The binder covered a largely helical surface of a bacterial GTP pyrophosphokinase, where exposed hydrophobic side chains lay among charged residues and flanking loops.

Target sequence: MIPYQKSKEIEKAIVFLVQAISTSGNNPKPVILHSILVGLSLTKLNYPIHVAQAGFLHDTIEDSKTNIENIKKQFGDKVAKIVAACTYDRSIQNKTEQYKDAVRRAAEAGKDALIVMAADLIQNEPYYNQEDFTQYPWDKMTYFLGFAESVLKNEPIWKNLEIIKQKVHDAHQK

Starting minibinder, 77 residues: GRRRDDDLDFFVRLLYRAFRELFELGPDFRVFTKLLFKAFLKSMPGFDSKEVLKRFEALSDDDELDGFRDFFEAFLR

Backbone model:
Amino acid sequence: MIPYQKSKEIEKAIVFLVQAISTSGNNPKPVILHSILVGLSLTKLNYPIHVAQAGFLHDTIEDSKTNIENIKKQFGDKVAKIVAACTYDRSIQNKTEQYKDAVRRAAEAGKDALIVMAADLIQNEPYYNQEDFTQYPWDKMTYFLGFAESVLKNEPIWKNLEIIKQKVHDAHQK
Amino acid sequence: GRRRDDDLDFFVRLLYRAFRELFELGPDFRVFTKLLFKAFLKSMPGFDSKEVLKRFEALSDDDELDGFRDFFEAFLR
């Protein structure tokens, strides 16, 4: 159970996320569930409020009309910096290189951005579990780990990331 | 089609997981269940809300968390 004051700050991020996605017109799938699970996982691991908030909000620029100034105004510079680092550069055509670009920018932004990206990778698990992780993008996982291992290996989230890493590795050793 | 039925089951299971996480964080988080459910329905155009609710209720039927029972009682009023 988290303190009441922290739950109010988490509430603020959840409400913002719901409003942003509800007005976006994104119909292919309920992206809100992924973002909720990312933010809740960081909350459950007792990360600082700004890290949990960034988790809830990490895709709002990508998936809605939200811009970085909206996030900065409502949640401050720390949250805005993380979300900006997690937002893809759409001018990069290759999806794998687009992801790698975001990883590099997250590493430059610092440990908190890498933590949020790790939570994102972990919460992708349900989307790939139905096919025993055979479709999980191994190249993206290995690239992320190249930046994240030395930075995150002592973080609470690392144990959860290692579980997913092992599943993906096992699926690609055929 | 049949692909849409599989997608509905998948997303209802994700919604169930999100509700469980909210309940485990504590009672202050239960208030968001209506907000989250309504946002989920909006993101699922073309699905009957009664069908979504029926599948969600069936999935949570064996769950011992009081939060699910409270949600269904409050939501159906």

The binder's first two helices and the loop after them faced this surface. All structures and binding effects described here came from prediction, not laboratory measurement. Each variant was built on and compared with the baseline, the best design so far.

## Variant 1

Leu14→Phe + Leu25→Val + Asp28→Val was worth a look, because it greatly impaired predicted binding. Leu14 had packed against target Leu33, Pro126 and Tyr127, Leu25 against Thr43 and Lys44, and Asp28 had hydrogen-bonded to Ser7. No reliable pose emerged, so the responsible substitution was unclear.

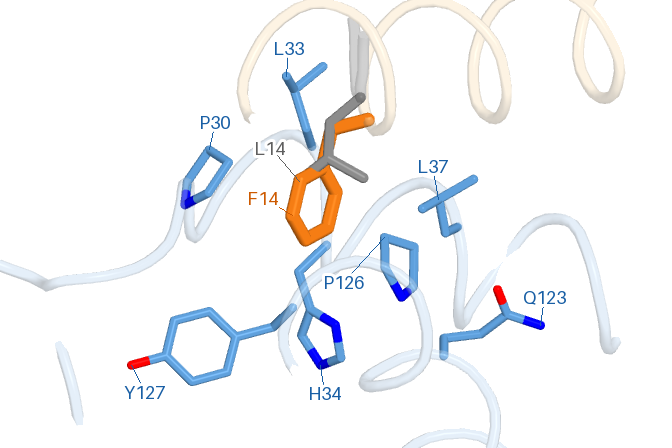
Leu14→Phe near target Leu33, Pro126 and Tyr127, with the old side chain gray, the new one orange and target residues blue. The close-ups each come from a single predicted structure, whose polar contacts are dashed; only those that persist from model to model count as bonds in the text.

## Variant 2

The Phe11→Met + Arg17→Asn + Leu22→Gln variant was predicted to bind far less tightly. Phe11 had rested on target Pro30, Arg17 had paired with Glu125, and Leu22 had covered Leu40. Losing a charge and making a hydrophobic contact polar may both have hurt, though the binder's placement was uncertain.

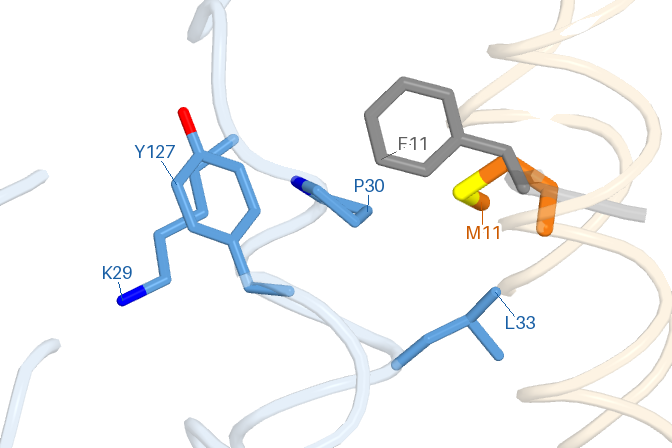
Phe11→Met beside target Lys29, Pro30, Leu33 and Tyr127.

## Variant 3

Basically, Phe11→Ile pushed predicted binding downward. This substitution alone left no dependable pose. Isoleucine kept the hydrophobicity, which suggested that target Pro30 was better served by a flat aromatic ring.

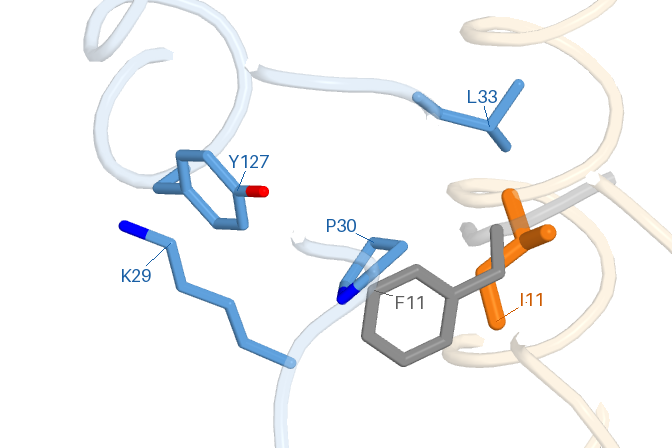
Phe11→Ile beside target Lys29, Pro30, Leu33 and Tyr127.

## Variant 4

Carrying Arg17→Lys + Leu22→Phe + Ser43→Ile, the binder was severely impaired in modelled binding. The original residues had met target Leu37 and Glu125, Leu40, and Pro30, respectively. Keeping a positive charge at 17 did not suffice alongside two bulkier side chains, and the complex was too uncertain to interpret further.

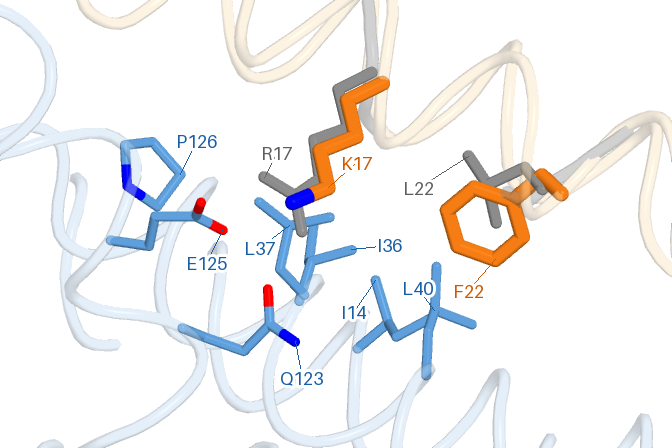
Arg17→Lys and Leu22→Phe near target Leu37, Leu40 and Glu125.

## Variant 5

Predicted binding after Arg3→Lys improved, and this variant became the baseline. Neither side chain made steady contact with the target. Elsewhere, binder Phe11 gained packing on target Leu33, and binder Leu36 on target Ile36, but the contacts did not explain how the substitution brought this about.

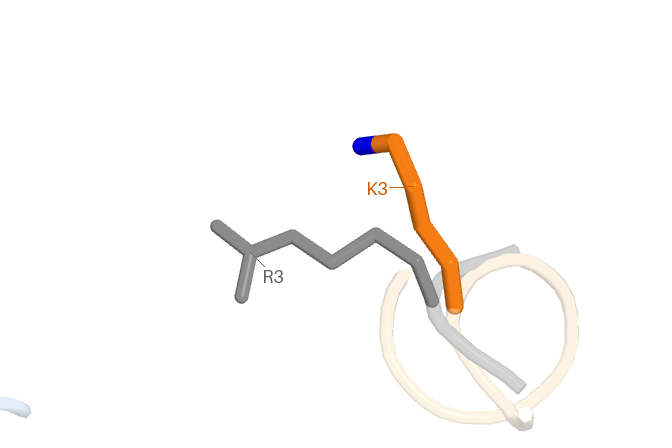
Arg3→Lys, with no target residue close enough to draw.

## Variant 6

Phe10→Val + Phe11→Val + Glu24→Gly merited a look, as it sharply weakened predicted binding. Phe10 had covered target Pro126, Tyr127 and Gln130, Phe11 had spanned Lys29, Pro30 and Leu33, and Glu24 had paired with Lys44. Removing both rings and the salt bridge probably left too little to hold the binder, which had no credible pose.

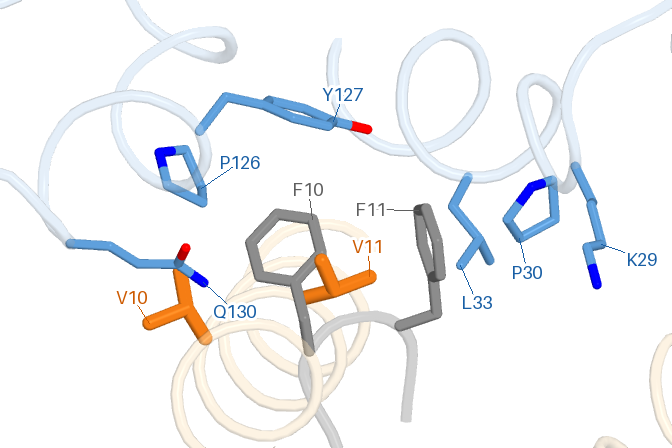
Phe10→Val and Phe11→Val laid onto the earlier pose, near target Pro30, Leu33, Pro126 and Tyr127.

## Variant 7

The Phe10→Ala + Phe40→Ala + Pro45→Asn variant was expected to bind much more weakly. Ala10 lost target Pro126 and Tyr127 and only grazed Gln130. Ala40 kept target Leu33 but lost Pro30, while Asn45 brushed Asn26. The alanines probably left too much hydrophobic surface uncovered.

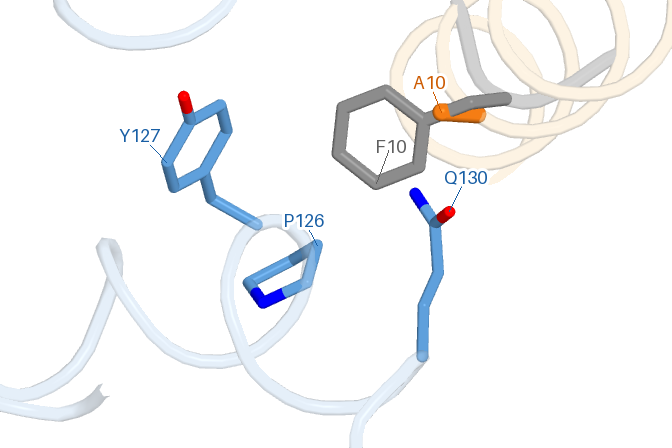
Phe10→Ala opposite target Pro126, Tyr127 and Gln130.

## Variant 8

Leu15→Ile + Glu21→Met + Phe40→Leu moved predicted binding down. Ile15 scarcely reached target Leu33, where leucine had packed, and Leu40 of the binder lost target Pro30. Met21 lay against target Leu40 and Ser41 but could not keep the salt bridge to Lys44. Any of these losses could have contributed.

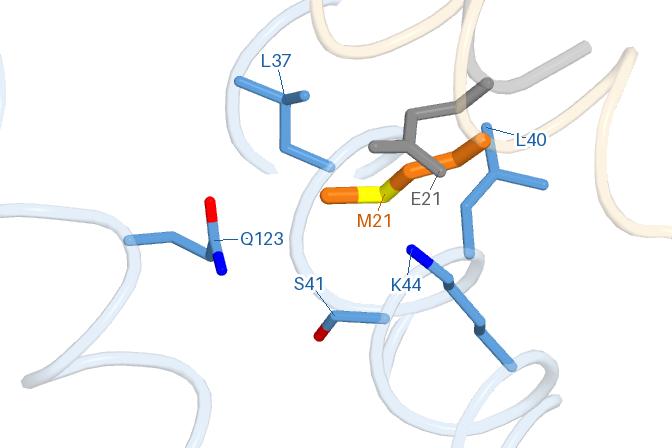
Glu21→Met near target Leu40, Ser41 and Lys44.

## Variant 9

With Leu15→Phe + Asp28→Leu + Phe29→Asn, the binder fell far below the baseline in modelled binding. Leu15 had sat on target Leu33, Asp28 had skimmed Tyr4 and Ser7, and Phe29 had covered Ile2, Ser7 and Ile10. A small amide seemed poorly suited to those isoleucines, but without a trustworthy pose this remained conjecture.

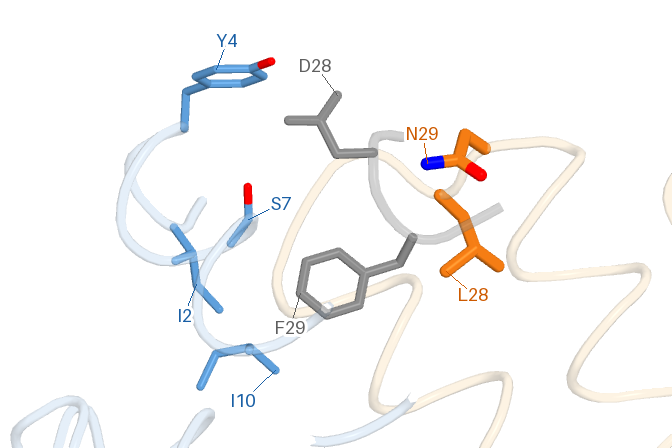
Phe29→Asn and Asp28→Leu laid onto the earlier pose, near target Ile2, Tyr4, Ser7 and Ile10.

## Variant 10

Predicted binding after Glu21→Tyr + Glu24→Trp + Met44→Tyr deteriorated greatly. Both glutamates had paired with target Lys44, and Met44 had packed on target Pro30. The aromatics added bulk while removing the lysine's acidic partners, a plausible reason why no convincing pose formed.

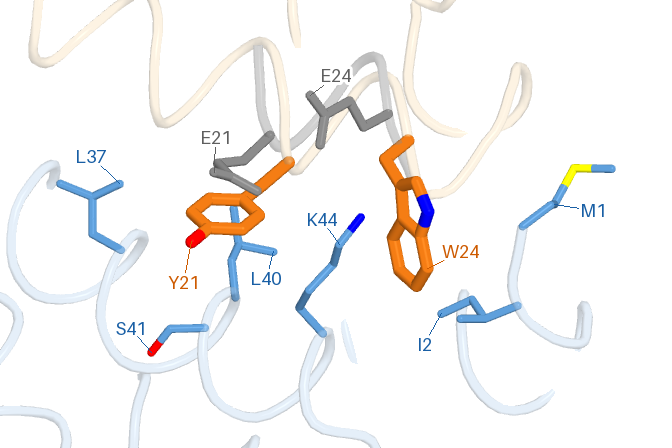
Glu21→Tyr and Glu24→Trp near target Leu40, Ser41 and Lys44.

## Variant 11

Asp6→Arg + Ala39→Gly + Met44→His was worth a look, because it improved predicted binding. Arg6 just reached target Gln130, where aspartate had made no steady contact. The Gly39 backbone hydrogen-bonded to target Ser22, which alanine had only grazed, and His44 exchanged methionine's packing on Pro30 for a hydrogen bond to the Asn27 backbone. Closer polar pairing may have helped, though no substitution was isolated. All three entered the baseline.

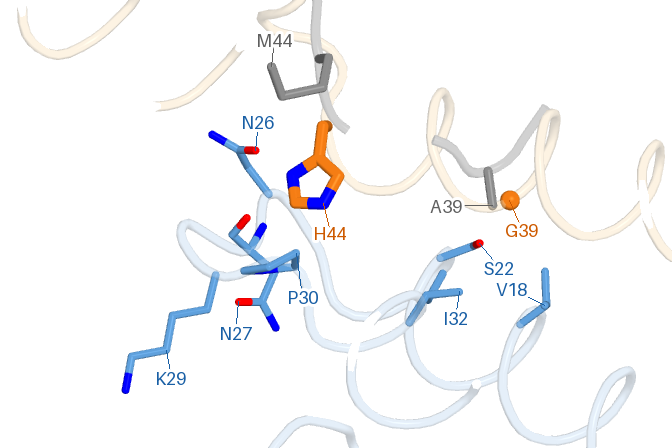
Met44→His and Ala39→Gly near target Ser22, Asn27 and Pro30.

## Variant 12

The Arg17→Gln + Glu21→Asn + Ser43→Thr variant was computed to bind far less tightly. Arg17 had packed on target Leu37 and hydrogen-bonded to Gln123, Glu21 had paired with Lys44, and Ser43 had shared a backbone hydrogen bond with Asn27. Shorter neutral residues at 17 and 21 may have fallen short of their partners, but the pose was unresolved.

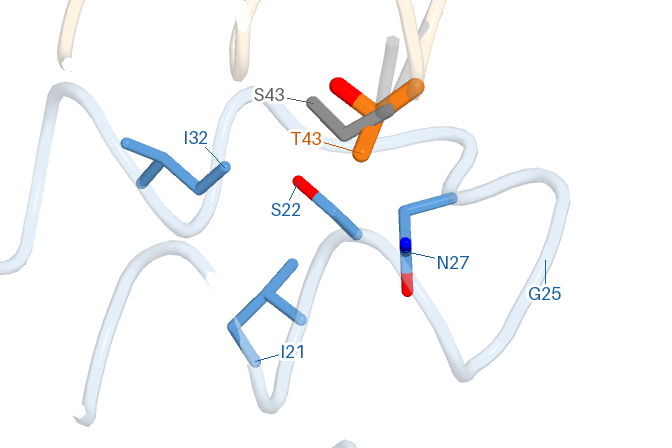
Ser43→Thr near target Ser22, Gly25 and Asn27.

## Variant 13

Basically, Phe10→His + Asp28→Leu + Pro45→His drove predicted binding steeply downward. His10 retained target Pro126 and Tyr127, and Leu28 retained Tyr4, while His45 gave up proline's packing on Asn26 and brushed Asn27. Binder Glu24 also lost its salt bridge to target Lys44. That loss or the more polar ring at 10 might have mattered.

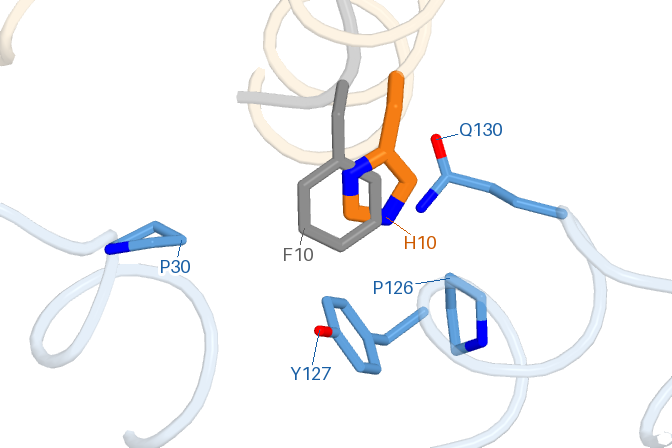
Phe10→His beside target Pro126, Tyr127 and Gln130.

## Variant 14

Carrying Pro27→Met, the binder was heavily impaired in predicted binding. Proline had lacked steady target contact, whereas methionine packed on target Ile2, Ser7, Ile10 and Glu11. Meanwhile, binder Phe11 lost target Lys29 and Pro30. Proline may have shaped the start of helix 2 in a way that added packing could not replace.

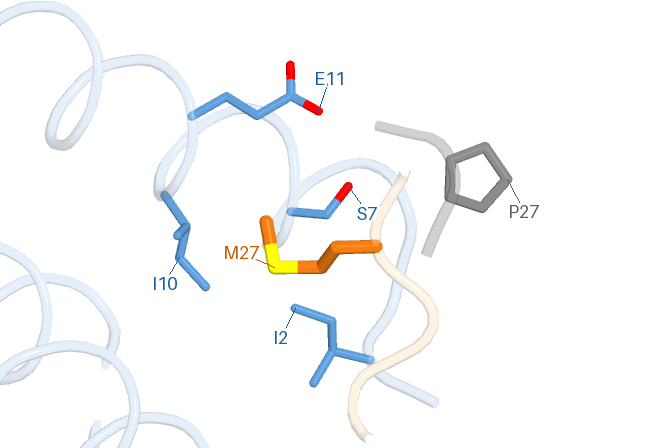
Pro27→Met near target Ile2, Ser7, Ile10 and Glu11, with the old binder laid onto the new pose.

## Variant 15

Modelled binding after Glu21→Lys + Leu36→Met + Ser43→Leu worsened greatly. Lys21 lost the salt bridge to target Lys44 and lay on Leu37, while Met36 kept leucine's contacts. Leu43 traded the backbone bond with target Asn27 for packing on Ile32. The pose shifted, taking binder Phe10 off target Pro126 and Tyr127, perhaps partly through charge repulsion at 21.

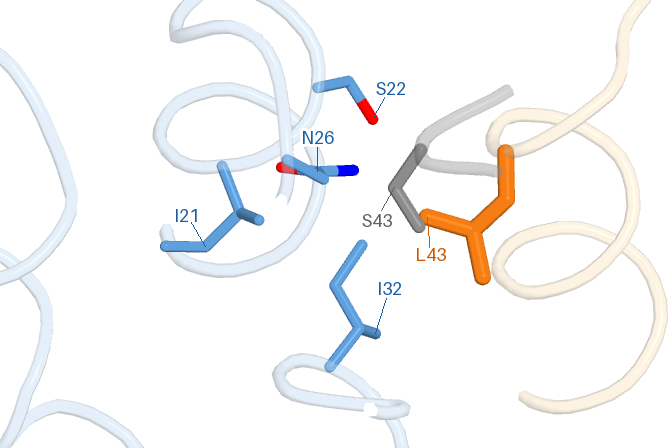
Ser43→Leu near target Ile21, Ser22, Asn26 and Ile32.

## Variant 16

Ala18→Val deserved a look, since it weakened predicted binding. Alanine had lightly touched target Ile36, Leu37 and Leu40, while valine packed on Leu33, Ile36 and Leu37. Binder Leu36 lost target Leu33, and binder Phe29 lost Thr43, suggesting that the branched side chain disturbed a close fit.

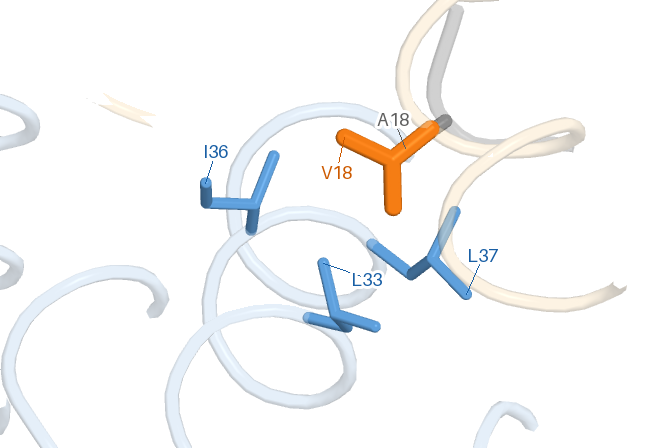
Ala18→Val against target Leu33, Ile36 and Leu37.

## Variant 17

The Asp7→Met + Phe32→Leu + Phe56→Met variant was predicted to bind more tightly, and became the baseline. Met7 grazed target Asp132, and position 56 in helix 3 remained without steady target contact. Leu32 kept target Glu11 and Ile14 but released Ser7, which binder Asp28 picked up, and binder Leu14 regained target Tyr127. Better seating or removing an acid near Asp132 may have helped, but these effects could not be separated.

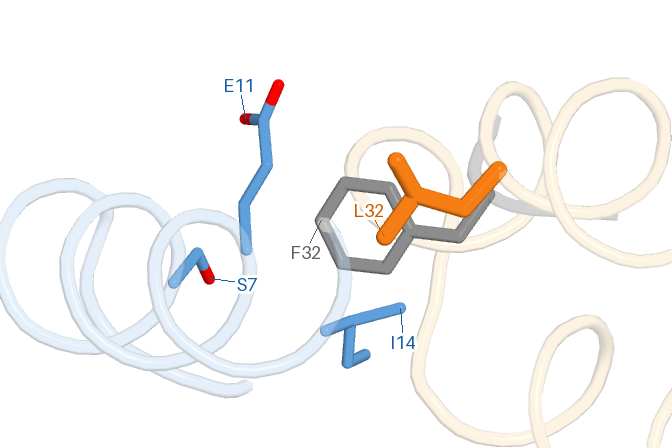
Phe32→Leu beside target Ser7, Glu11 and Ile14.

## Variant 18

Basically, Phe10→Leu + Leu35→Val + Phe40→Val left predicted binding about level, and the baseline stayed. In a shifted pose, Leu10 kept target Tyr127 and gained Pro30 but lost Pro126, Gln130 and Phe133. Val35 moved from target Val15 and Val18 to Glu11, and Val40 kept Leu33. Repacking apparently compensated for the smaller hydrophobic side chains.

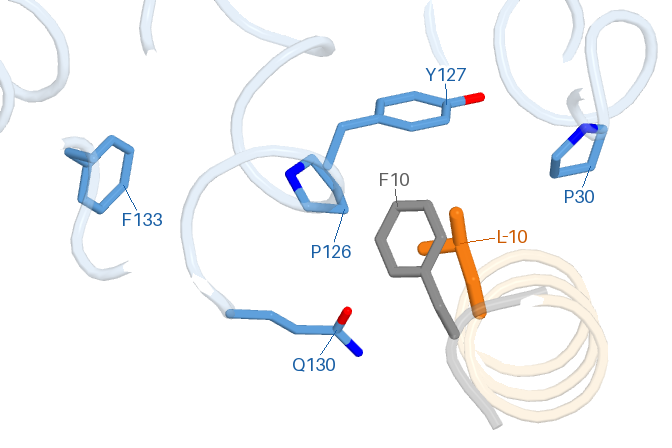
Phe10→Leu near target Pro30, Pro126, Tyr127, Gln130 and Phe133.

## What the target favored

Variant 17 was the best design, with a confidently modelled interface and far better predicted binding than the start. It carried Arg3→Lys + Asp6→Arg + Asp7→Met + Phe32→Leu + Ala39→Gly + Met44→His + Phe56→Met.

Final sequence: GRKRDRMLDFFVRLLYRAFRELFELGPDFRVLTKLLFKGFLKSHPGFDSKEVLKRMEALSDDDELDGFRDFFEAFLR

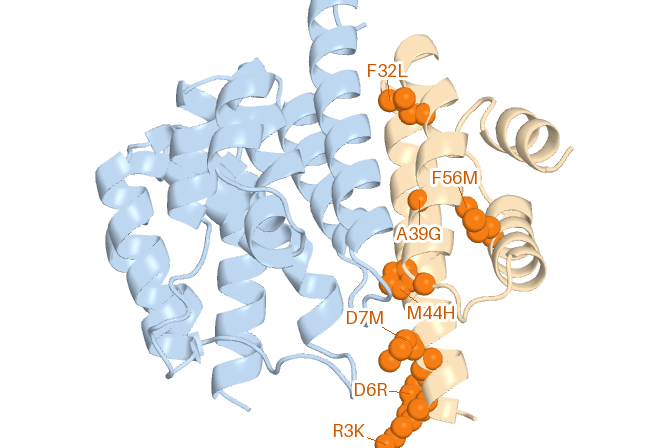
The final complex, with the target pale blue, the binder pale orange and side chains differing from the start as orange spheres.

The predictions favored hydrophobic cover across the target's helices and adjoining loop. Binder Phe11 on target Pro30 had direct support from a single substitution. Position 10 suited phenylalanine against target Pro126 and Tyr127, although leucine was tolerated in one combination. Binder Leu14, Leu15 and Phe40 covered target Leu33, while Leu22 met target Leu40, Phe29 met Ile2 and Ile10, and Leu32 met Ile14.

Around this core, the models favored acids at binder positions 21 and 24 for target Lys44, and Arg17 reaching target Leu37 and Gln123. In the final complex, binder Arg6 paired with target Glu131, and binder Ser43 and His44 hydrogen-bonded to the target's Asn27 backbone. These preferences rested on combined substitutions and were less certain.

The predictions argued against removing those charges or cutting the aromatic contacts back to alanine. They also favored keeping a small Ala18 and the proline at 27, where larger side chains added contacts yet lowered predicted binding.